The target was VU01_11964, a bacterial protein of the UPF0102 family. Its binding site comprised the edge of a β-sheet, a neighbouring helix and the surrounding loops.

Target sequence: MLRKIELSGEQTPASGMKTPNPGKDSRKATGRSGEDLAVQYLEQQGYIILERNYRLRIGEVDIIARDEEYLVFIEVKTRRSRRFGSPFEAVDIRKQQQIFKIAAAYLHGKELPVRFDVVAVHLNGQDVRVEVLKNAFEGCG

Starting minibinder, 63 residues: MRRRREVETVELTKKGDTAILTVTHVDDGGNPDTFTVEVSLKEYKRLLRNFRGLFRLVFRRAR

Predicted complex (target, then binder):
Amino acid sequence: MLRKIELSGEQTPASGMKTPNPGKDSRKATGRSGEDLAVQYLEQQGYIILERNYRLRIGEVDIIARDEEYLVFIEVKTRRSRRFGSPFEAVDIRKQQQIFKIAAAYLHGKELPVRFDVVAVHLNGQDVRVEVLKNAFEGCG
Amino acid sequence: MRRRREVETVELTKKGDTAILTVTHVDDGGNPDTFTVEVSLKEYKRLLRNFRGLFRLVFRRAR
């Protein structure tokens, strides 16, 4: 079970990206491990990673990247269950609206094609599953 | 810019003394394409420690 956490956990040195969270960061290793895996997968798929953990007062988006002509805003979901549901069901409306607002701010008036993807990372001890759902939800079209 | 959803799934699962890497791509028309590769337990452990190597295997086989 925890083997996957060990494989990614020490390398999710959250301290490399943002201020360390005192107290409970050992539990976040699973979420960080999932994001690291997502980044590595997306890079191998040809995405160019621009930002990780991009934060504004209104919220945070996990990954901002380019995929061909698209500027892509990506939410990463990490789960420990063997139930592999569809990633498209995972992002609620409030989160979608946060990401839309972050996208608008990031674009700063530029007119680029935008896409919203979801990466689901399933970590179940000895097994790893990654799902990428391109165009998981639509912004202002 | 209406886009149909595409799904790509990469799964590495231990099976006794070996492991199975399965890659499934479902295109925007809903058509699945799957390939499967068996790896030794030694390679499985290496791939879990280095996800970059895992995904290079995926790209070599699928692309």
């Amino acid at each position: 079970m925890l083997r996957k956490i060990e494989l990614s956990g020490e390398q999710t040195p959250a301290s490399g990206m943002k201020t360390p969270n005192p107290g409970k960061d050992s539990r976040k290793a699973t979420g960080r491990s999932g994001e690291d895996l997502a980044v590595q997968y997306l890079e191998q798929q040809g995405y160019i990673i621009l930002e990780r953990n991009y934060r504004l007062r209104i919220g945070e988006v996990d990954i901002i990247a380019r995929d061909e002509e698209y500027l892509v805003f990506i939410e990463v979901k990490t789960r420990r269950s063997r139930r592999f549901g569809s990633p498209f069901e995972a992002v609620d409306i409030r989160k979608q609206q946060q990401i839309f607002k972050i996208a608008a701010a990031y674009l700063h008036g530029k007119e680029l094609p935008v896409r919203f993807d979801v990466v689901a990372v399933h970590l179940n001890g000895q097994d790893v599953r990654v799902e990428v759902l391109k165009n998981a939800f639509e912004g202002c079209g | 810019m209406r886009r149909r959803r595409e799904v790509e799934t990469v799964e590495l699962t231990k099976k006794g003394d070996t492991a199975i890497l399965t890659v499934t791509h479902v295109d925007d028309g809903g058509n699945p394409d799957t390939f499967t590769v068996e790896v030794s337990l030694k390679e499985y452990k290496r791939l879990l420690r280095n996800f970059r190597g895992l995904f290079r295997l995926v790209f070599r086989r699928a692309r």

The structures and binding effects described here all came from computation, not experiment. At the outset, the binder's first strand paired with target V128, V130, V132 and K134 through backbone hydrogen bonds, while its second helix lay against target L37, Q40, Y41 and Q44.

## Round 1: E6->N

Per the model, E6->N probably lowered affinity, so the starting design remained the baseline. In the binder's first strand, E6 had rested against target K134 and paired with its backbone. The variant could not be placed reliably. Asparagine is shorter and uncharged, and may have been a poorer neighbour for the lysine.

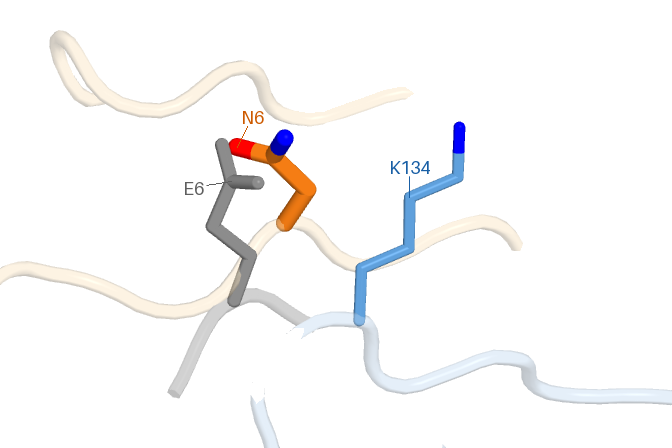
E6->N beside target K134, with the old side chain gray, the new one orange and the target residue blue. Throughout, dashed lines are the polar contacts of just the one model drawn; the text follows the consensus of the predictions, so the two can differ.

## Round 2: E8->A, V10->T, K14->L

With E8->A, V10->T and K14->L in the first strand, predicted binding worsened, and the set was dropped. Binder E8 and V10 had both touched target Y41, with E8 also hydrogen-bonding to it, while the K14 backbone bonded to target D127. No dependable pose emerged. Losing a polar partner and a nonpolar surface beside the tyrosine could have hurt, though no change was isolated.

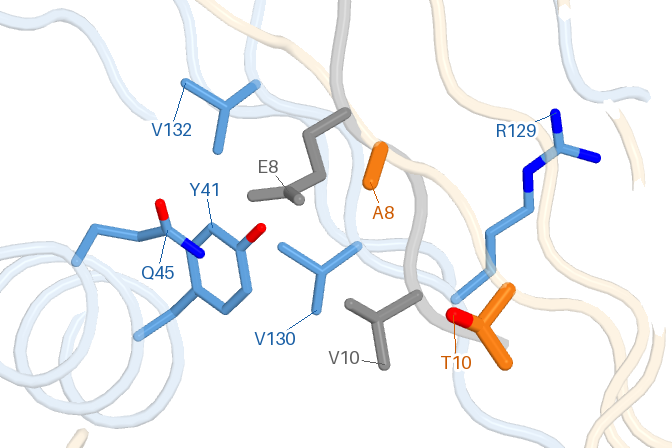
E8->A and V10->T, laid onto the earlier pose near target Y41, V130 and V132.

## Round 3: R3->F, R5->N, F59->H

Together, R3->F, R5->N and F59->H were predicted to reduce affinity compared with the baseline, and were discarded. In the binder's N-terminal loop, R3 had grazed target E138, while R5 lay against L133 and N135 and bonded to the A136 backbone. Binder F59, in the second helix, had met target Q44. The variant's placement was too uncertain to show which loss mattered.

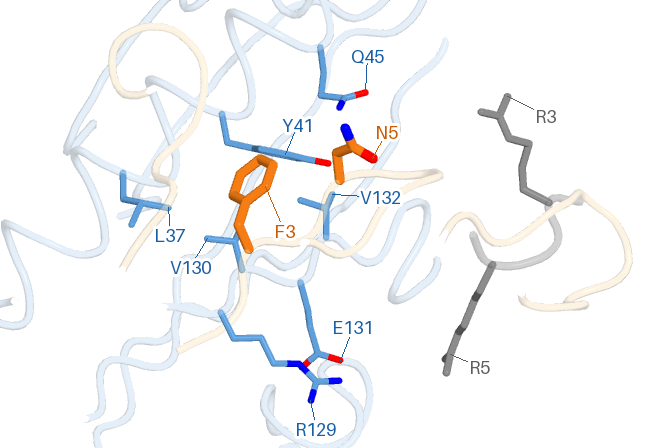
R5->N and R3->F, laid onto the earlier pose, with target residues including Y41, E131 and V132.

## Round 4: V10->I, T13->S

Relative to the baseline, V10->I and T13->S made a better predicted binder, and both were carried forward. These strand positions kept their target partners: I10 met Y41 and paired with V130, and S13 touched D127. Binder Y44 gained a hydrogen bond to D127. Isoleucine's extra carbon may have covered the tyrosine ring more fully, but the credit belonged to the pair.

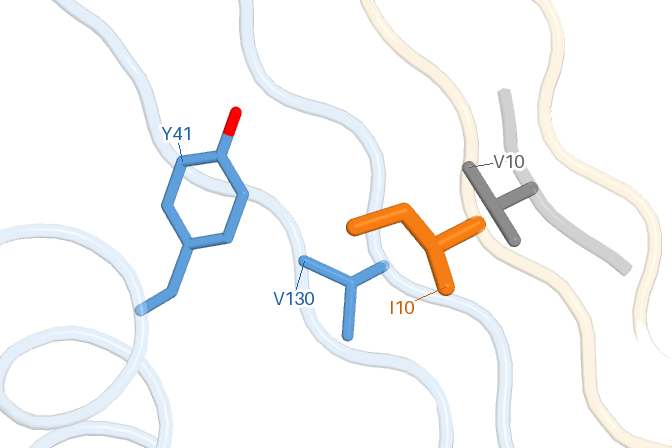
V10->I beside target Y41 and V130.

## Round 5: T9->I

The calculation placed T9->I about level with the baseline, which stood. Either side chain at this strand position lay against target R129 and E131. The pose shifted, bringing binder V7 onto target F88, while binder R5 lost its packing with A136 and Y44 its bond to D127. These effects may have cancelled.

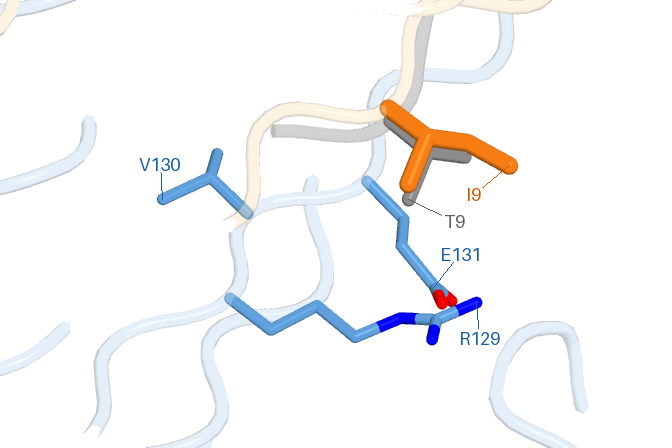
T9->I beside target R129, V130 and E131.

## Round 6: R3->P

According to the model, R3->P probably boosted affinity, and it joined the baseline. The loop arginine had lacked a steady partner, whereas proline nestled against target Y70, R115 and N135 and hydrogen-bonded to N135 through its backbone. Binder R5 and E6 gave up packing on target A136 and K134, respectively. Proline may have stiffened the loop while removing a positive charge ill suited to approaching R115.

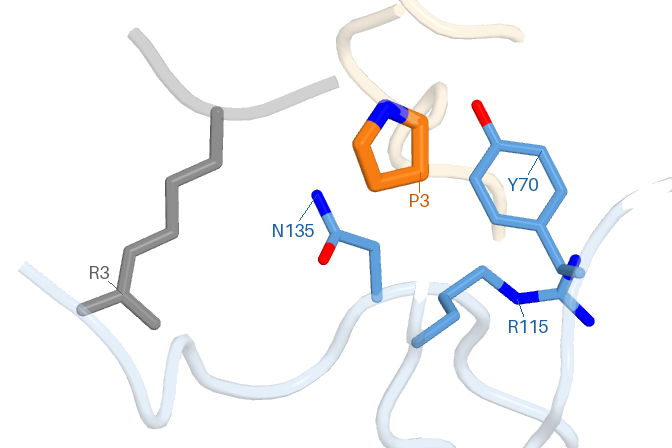
R3->P among target Y70, R115 and N135, with the old binder laid onto the new pose.

## Round 7: T9->I

When T9->I was tried in the new baseline, predicted binding held steady, and threonine stayed. Isoleucine again touched target R129 and E131, and binder E11 gained a salt bridge with R129. An exposed ion pair competes with water, which may explain why it brought no clear benefit.

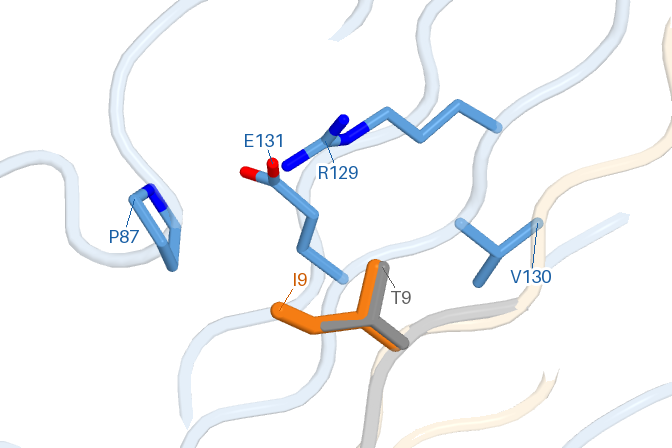
T9->I near target P87, R129 and E131.

## Round 8: S13->A, L48->M, F59->K

The combination of S13->A, L48->M and F59->K was predicted to enhance affinity greatly, and became the baseline. In the binder's first helix, M48 kept leucine's contact with target V128 and added a backbone hydrogen bond to R32. Binder A13 still touched target D127, K59 only brushed Q44 and Q45 as F59 had, and binder F55 left L37. Flexible methionine may have fitted better, and lysine may have suited a largely exposed position, but their contributions were not separated.

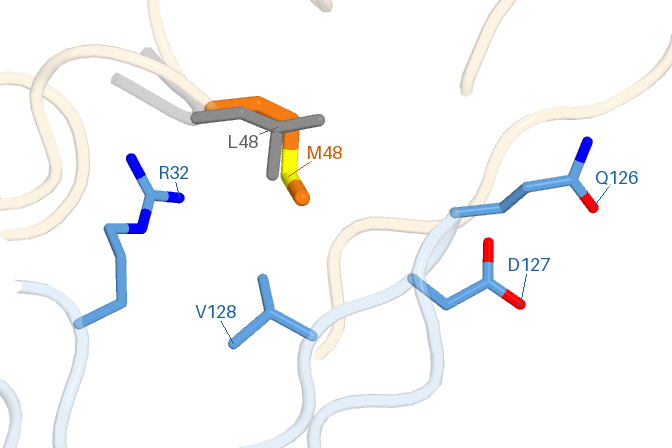
L48->M near target R32, Q126, D127 and V128.

## Round 9: T9->I, R56->A

With T9->I and R56->A, the design was modelled as a roughly equivalent binder, and neither change was kept. Position 9 exchanged target R129 for E131, while alanine in the second helix scarcely reached Q44, where arginine had rested. Binder E8 gained packing on Y41 and E11 a salt bridge to R129, but V7 lost L133, so gains perhaps offset losses.

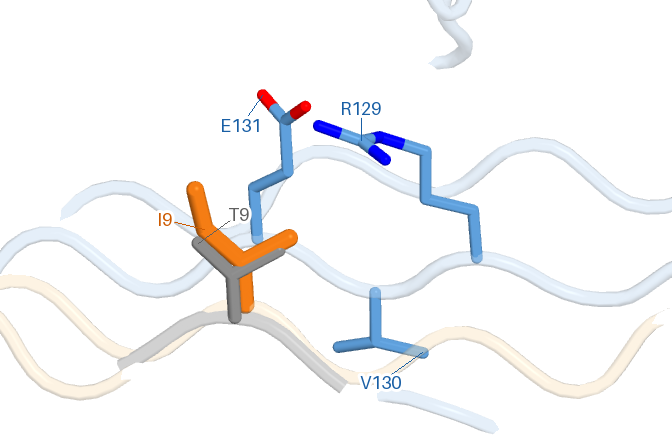
T9->I alongside target R129, V130 and E131.

## Round 10: R2->P, V7->L, K14->R

The prediction put R2->P, V7->L and K14->R below the baseline, and they were set aside. Proline removed the salt bridge between the binder's loop residue R2 and target E138. In the strand, L7 still met target L133 and R14 kept the backbone bond to D127, while binder F51 picked up L123. The lost charge pair was one plausible cost.

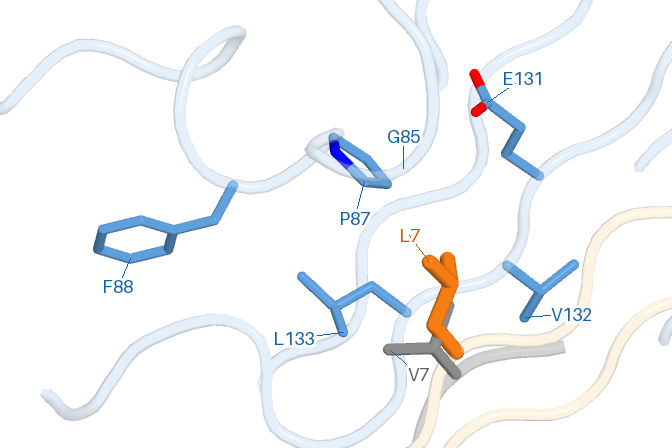
V7->L near target P87, F88 and L133.

## Round 11: R4->K, V39->I, F51->G

Per the model, R4->K, V39->I and F51->G probably lowered affinity sharply, and none was retained. Loop position 4 still only skimmed target K134 and N135, and position 39, in the third strand, had no steady contact either way. Binder F51, however, had lain against target R32, L37 and V128, whereas glycine merely grazed L37 and Q40. Removing the ring likely left a hydrophobic gap and loosened the second helix. New contacts from binder F55 to L37 and E8 to Y41 did not compensate.

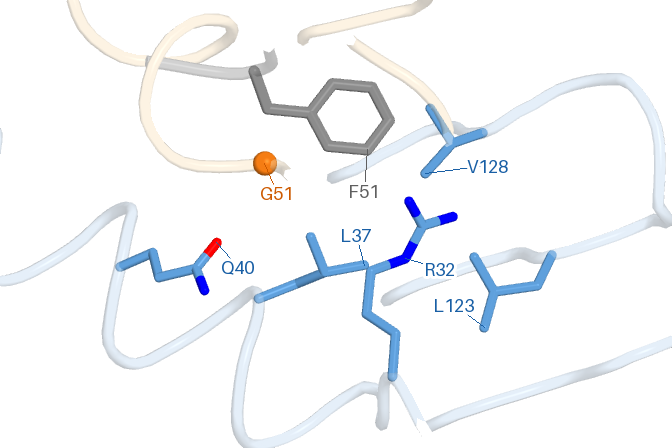
F51->G among target R32, L37, Q40 and V128.

## Round 12: V7->L, K14->R

With V7->L and K14->R in the binder, computed binding worsened, and the baseline was kept. Leucine extended beyond target L133 to P87 and F88, and R14 preserved the backbone bond to D127. Binder R5 gained a hydrogen bond to the A136 backbone, but M48 lost its bond to R32. The pair was thus unfavorable even with binder R2 intact.

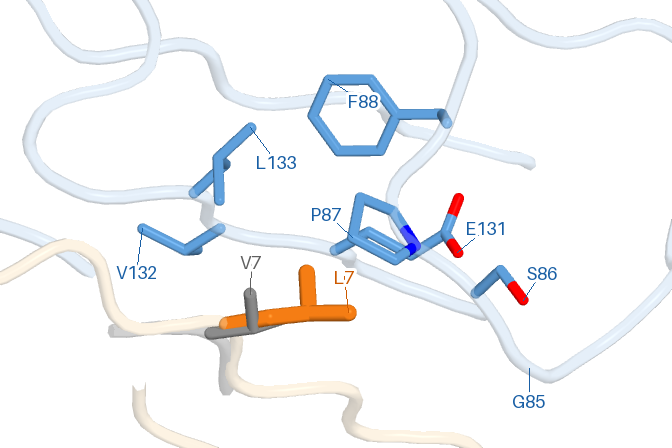
V7->L with target S86, P87, F88 and L133.

## Round 13: V7->L

On its own, V7->L was predicted to reduce affinity, so valine stayed. Leucine touched target F88 as well as L133, while binder R56 lost contact with Q44. The contacts offered no clear explanation. Valine, being β-branched, may have supported the strand better, or leucine may have crowded the site.

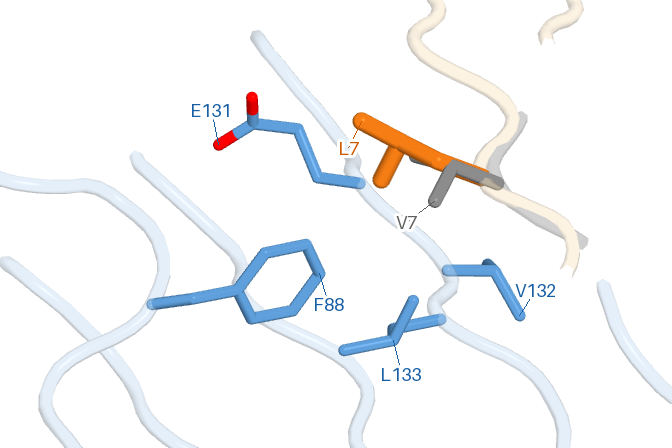
V7->L beside target F88 and L133.

## Round 14: T9->I

Relative to the baseline, T9->I gave a comparable predicted binder and was not adopted. Isoleucine touched target E131 in addition to R129. Binder E11 formed a salt bridge with R129 and K59 bonded to the Q44 backbone, while V7 lost L133. Position 9 apparently accepted either β-branched residue, with or without a hydroxyl.

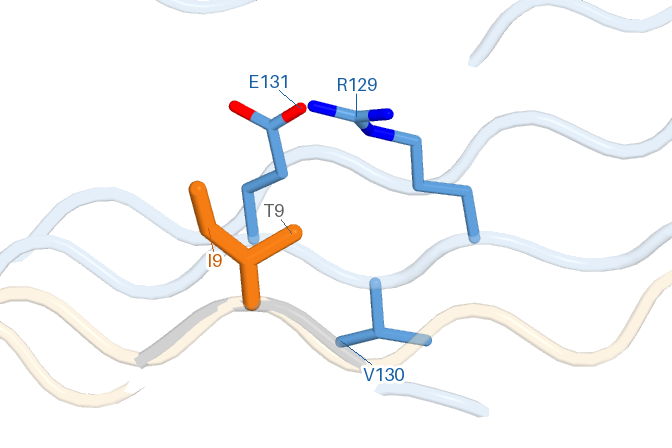
T9->I next to target R129, V130 and E131.

## Round 15: K14->W, R52->H

The calculation placed K14->W with R52->H far below the baseline, and both were dropped. Binder K14 had bonded to target D127 through its backbone, while R52, in the second helix, lay on Q40 and formed a salt bridge with E43. No trustworthy pose was found. Short, mostly neutral histidine would probably forfeit that bridge, although bulky tryptophan could also have interfered.

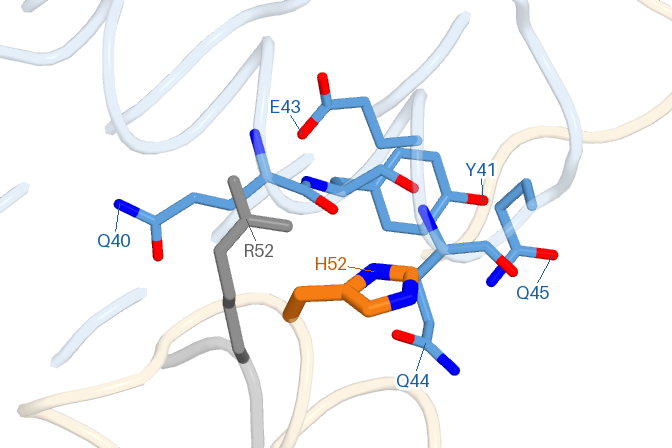
R52->H, laid onto the earlier pose near target Q40, E43 and Q44.

## Round 16: Y44->L, R56->H

In the model, Y44->L with R56->H probably weakened binding substantially, leaving the baseline unchanged. From the binder's helices, Y44 had hydrogen-bonded to the target's Q126 backbone and R56 had leaned on Q44. The variant had no reliable placement. Leucine cannot supply tyrosine's side-chain bond, and the tolerance of R56->A in round 9 pointed toward Y44 as the greater loss, without clearing histidine.

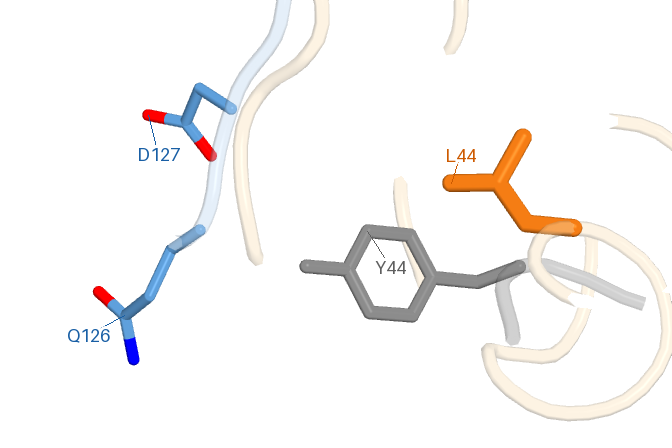
Y44->L, laid onto the earlier pose beside target Q126 and D127.

## Round 17: R5->H, R49->I

With R5->H and R49->I, predicted binding worsened greatly, and neither was kept. Histidine traded the loop arginine's hydrogen bond to the target's N135 backbone for contact with L133. Binder P3 also lost its packing against Y70, R115 and N135, although R4 gained a backbone bond to N135 and F55 regained L37. Position 49, in the first helix, lost only a glancing contact with target R32, so the disturbed loop seemed the likelier cause.

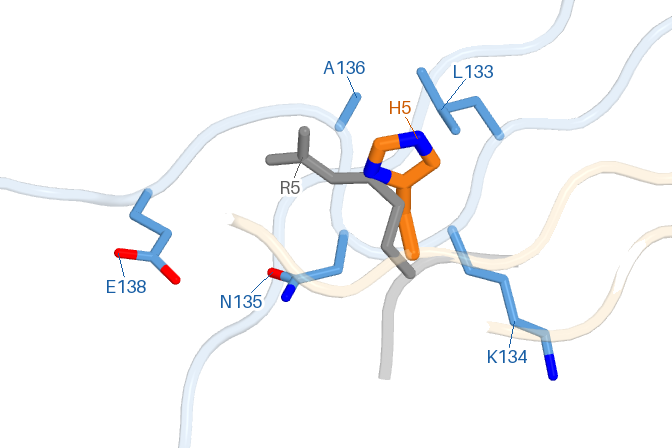
R5->H near target L133, N135 and A136.

## The resulting interface

The best design came from round 8 and was predicted to bind far better than the start. It carried R3->P, V10->I, T13->A (by way of serine), L48->M and F59->K.

Final sequence: MRPRREVETIELAKKGDTAILTVTHVDDGGNPDTFTVEVSLKEYKRLMRNFRGLFRLVKRRAR

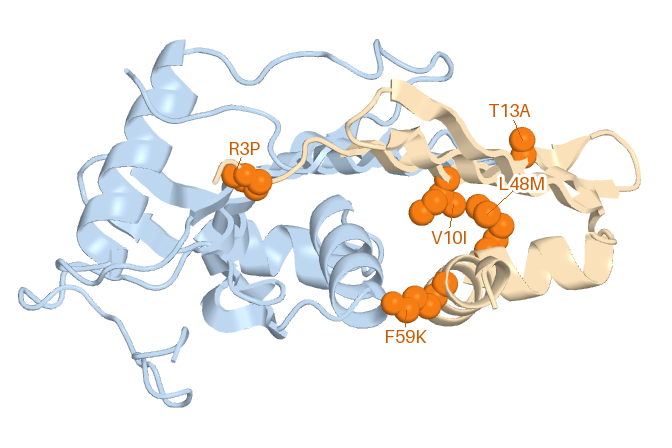
The final complex, with the target pale blue, the binder pale orange and side chains that differ from the start as orange spheres.

The predictions favored a binder strand whose positions 6, 8, 10 and 12 paired with the target's edge from K134 to V128. Along it, the best design had glutamate at 6 beside target K134, valine at 7 against L133, glutamate at 8 and isoleucine at 10 against Y41, and a small residue at 13. Position 9 tolerated threonine or isoleucine. In the preceding loop, the model favored proline at 3 against target Y70, R115 and N135, flanked by arginines at 2 and 5 that reached E138 and the N135 backbone.

On the binder's helices, the favored arrangement set large nonpolar side chains at 48, 51 and 55 over the target surface around V128, L37 and Y41. At its margins, binder Y44 bonded to the Q126 backbone and R52 paired with E43.

The predictions argued directly against asparagine at 6 and leucine at 7. Less directly, because the changes came in groups, they argued against removing the ring at 51, replacing R5, Y44 or R52, or weakening the contacts around target Y41. Added contacts alone did not ensure better predicted binding.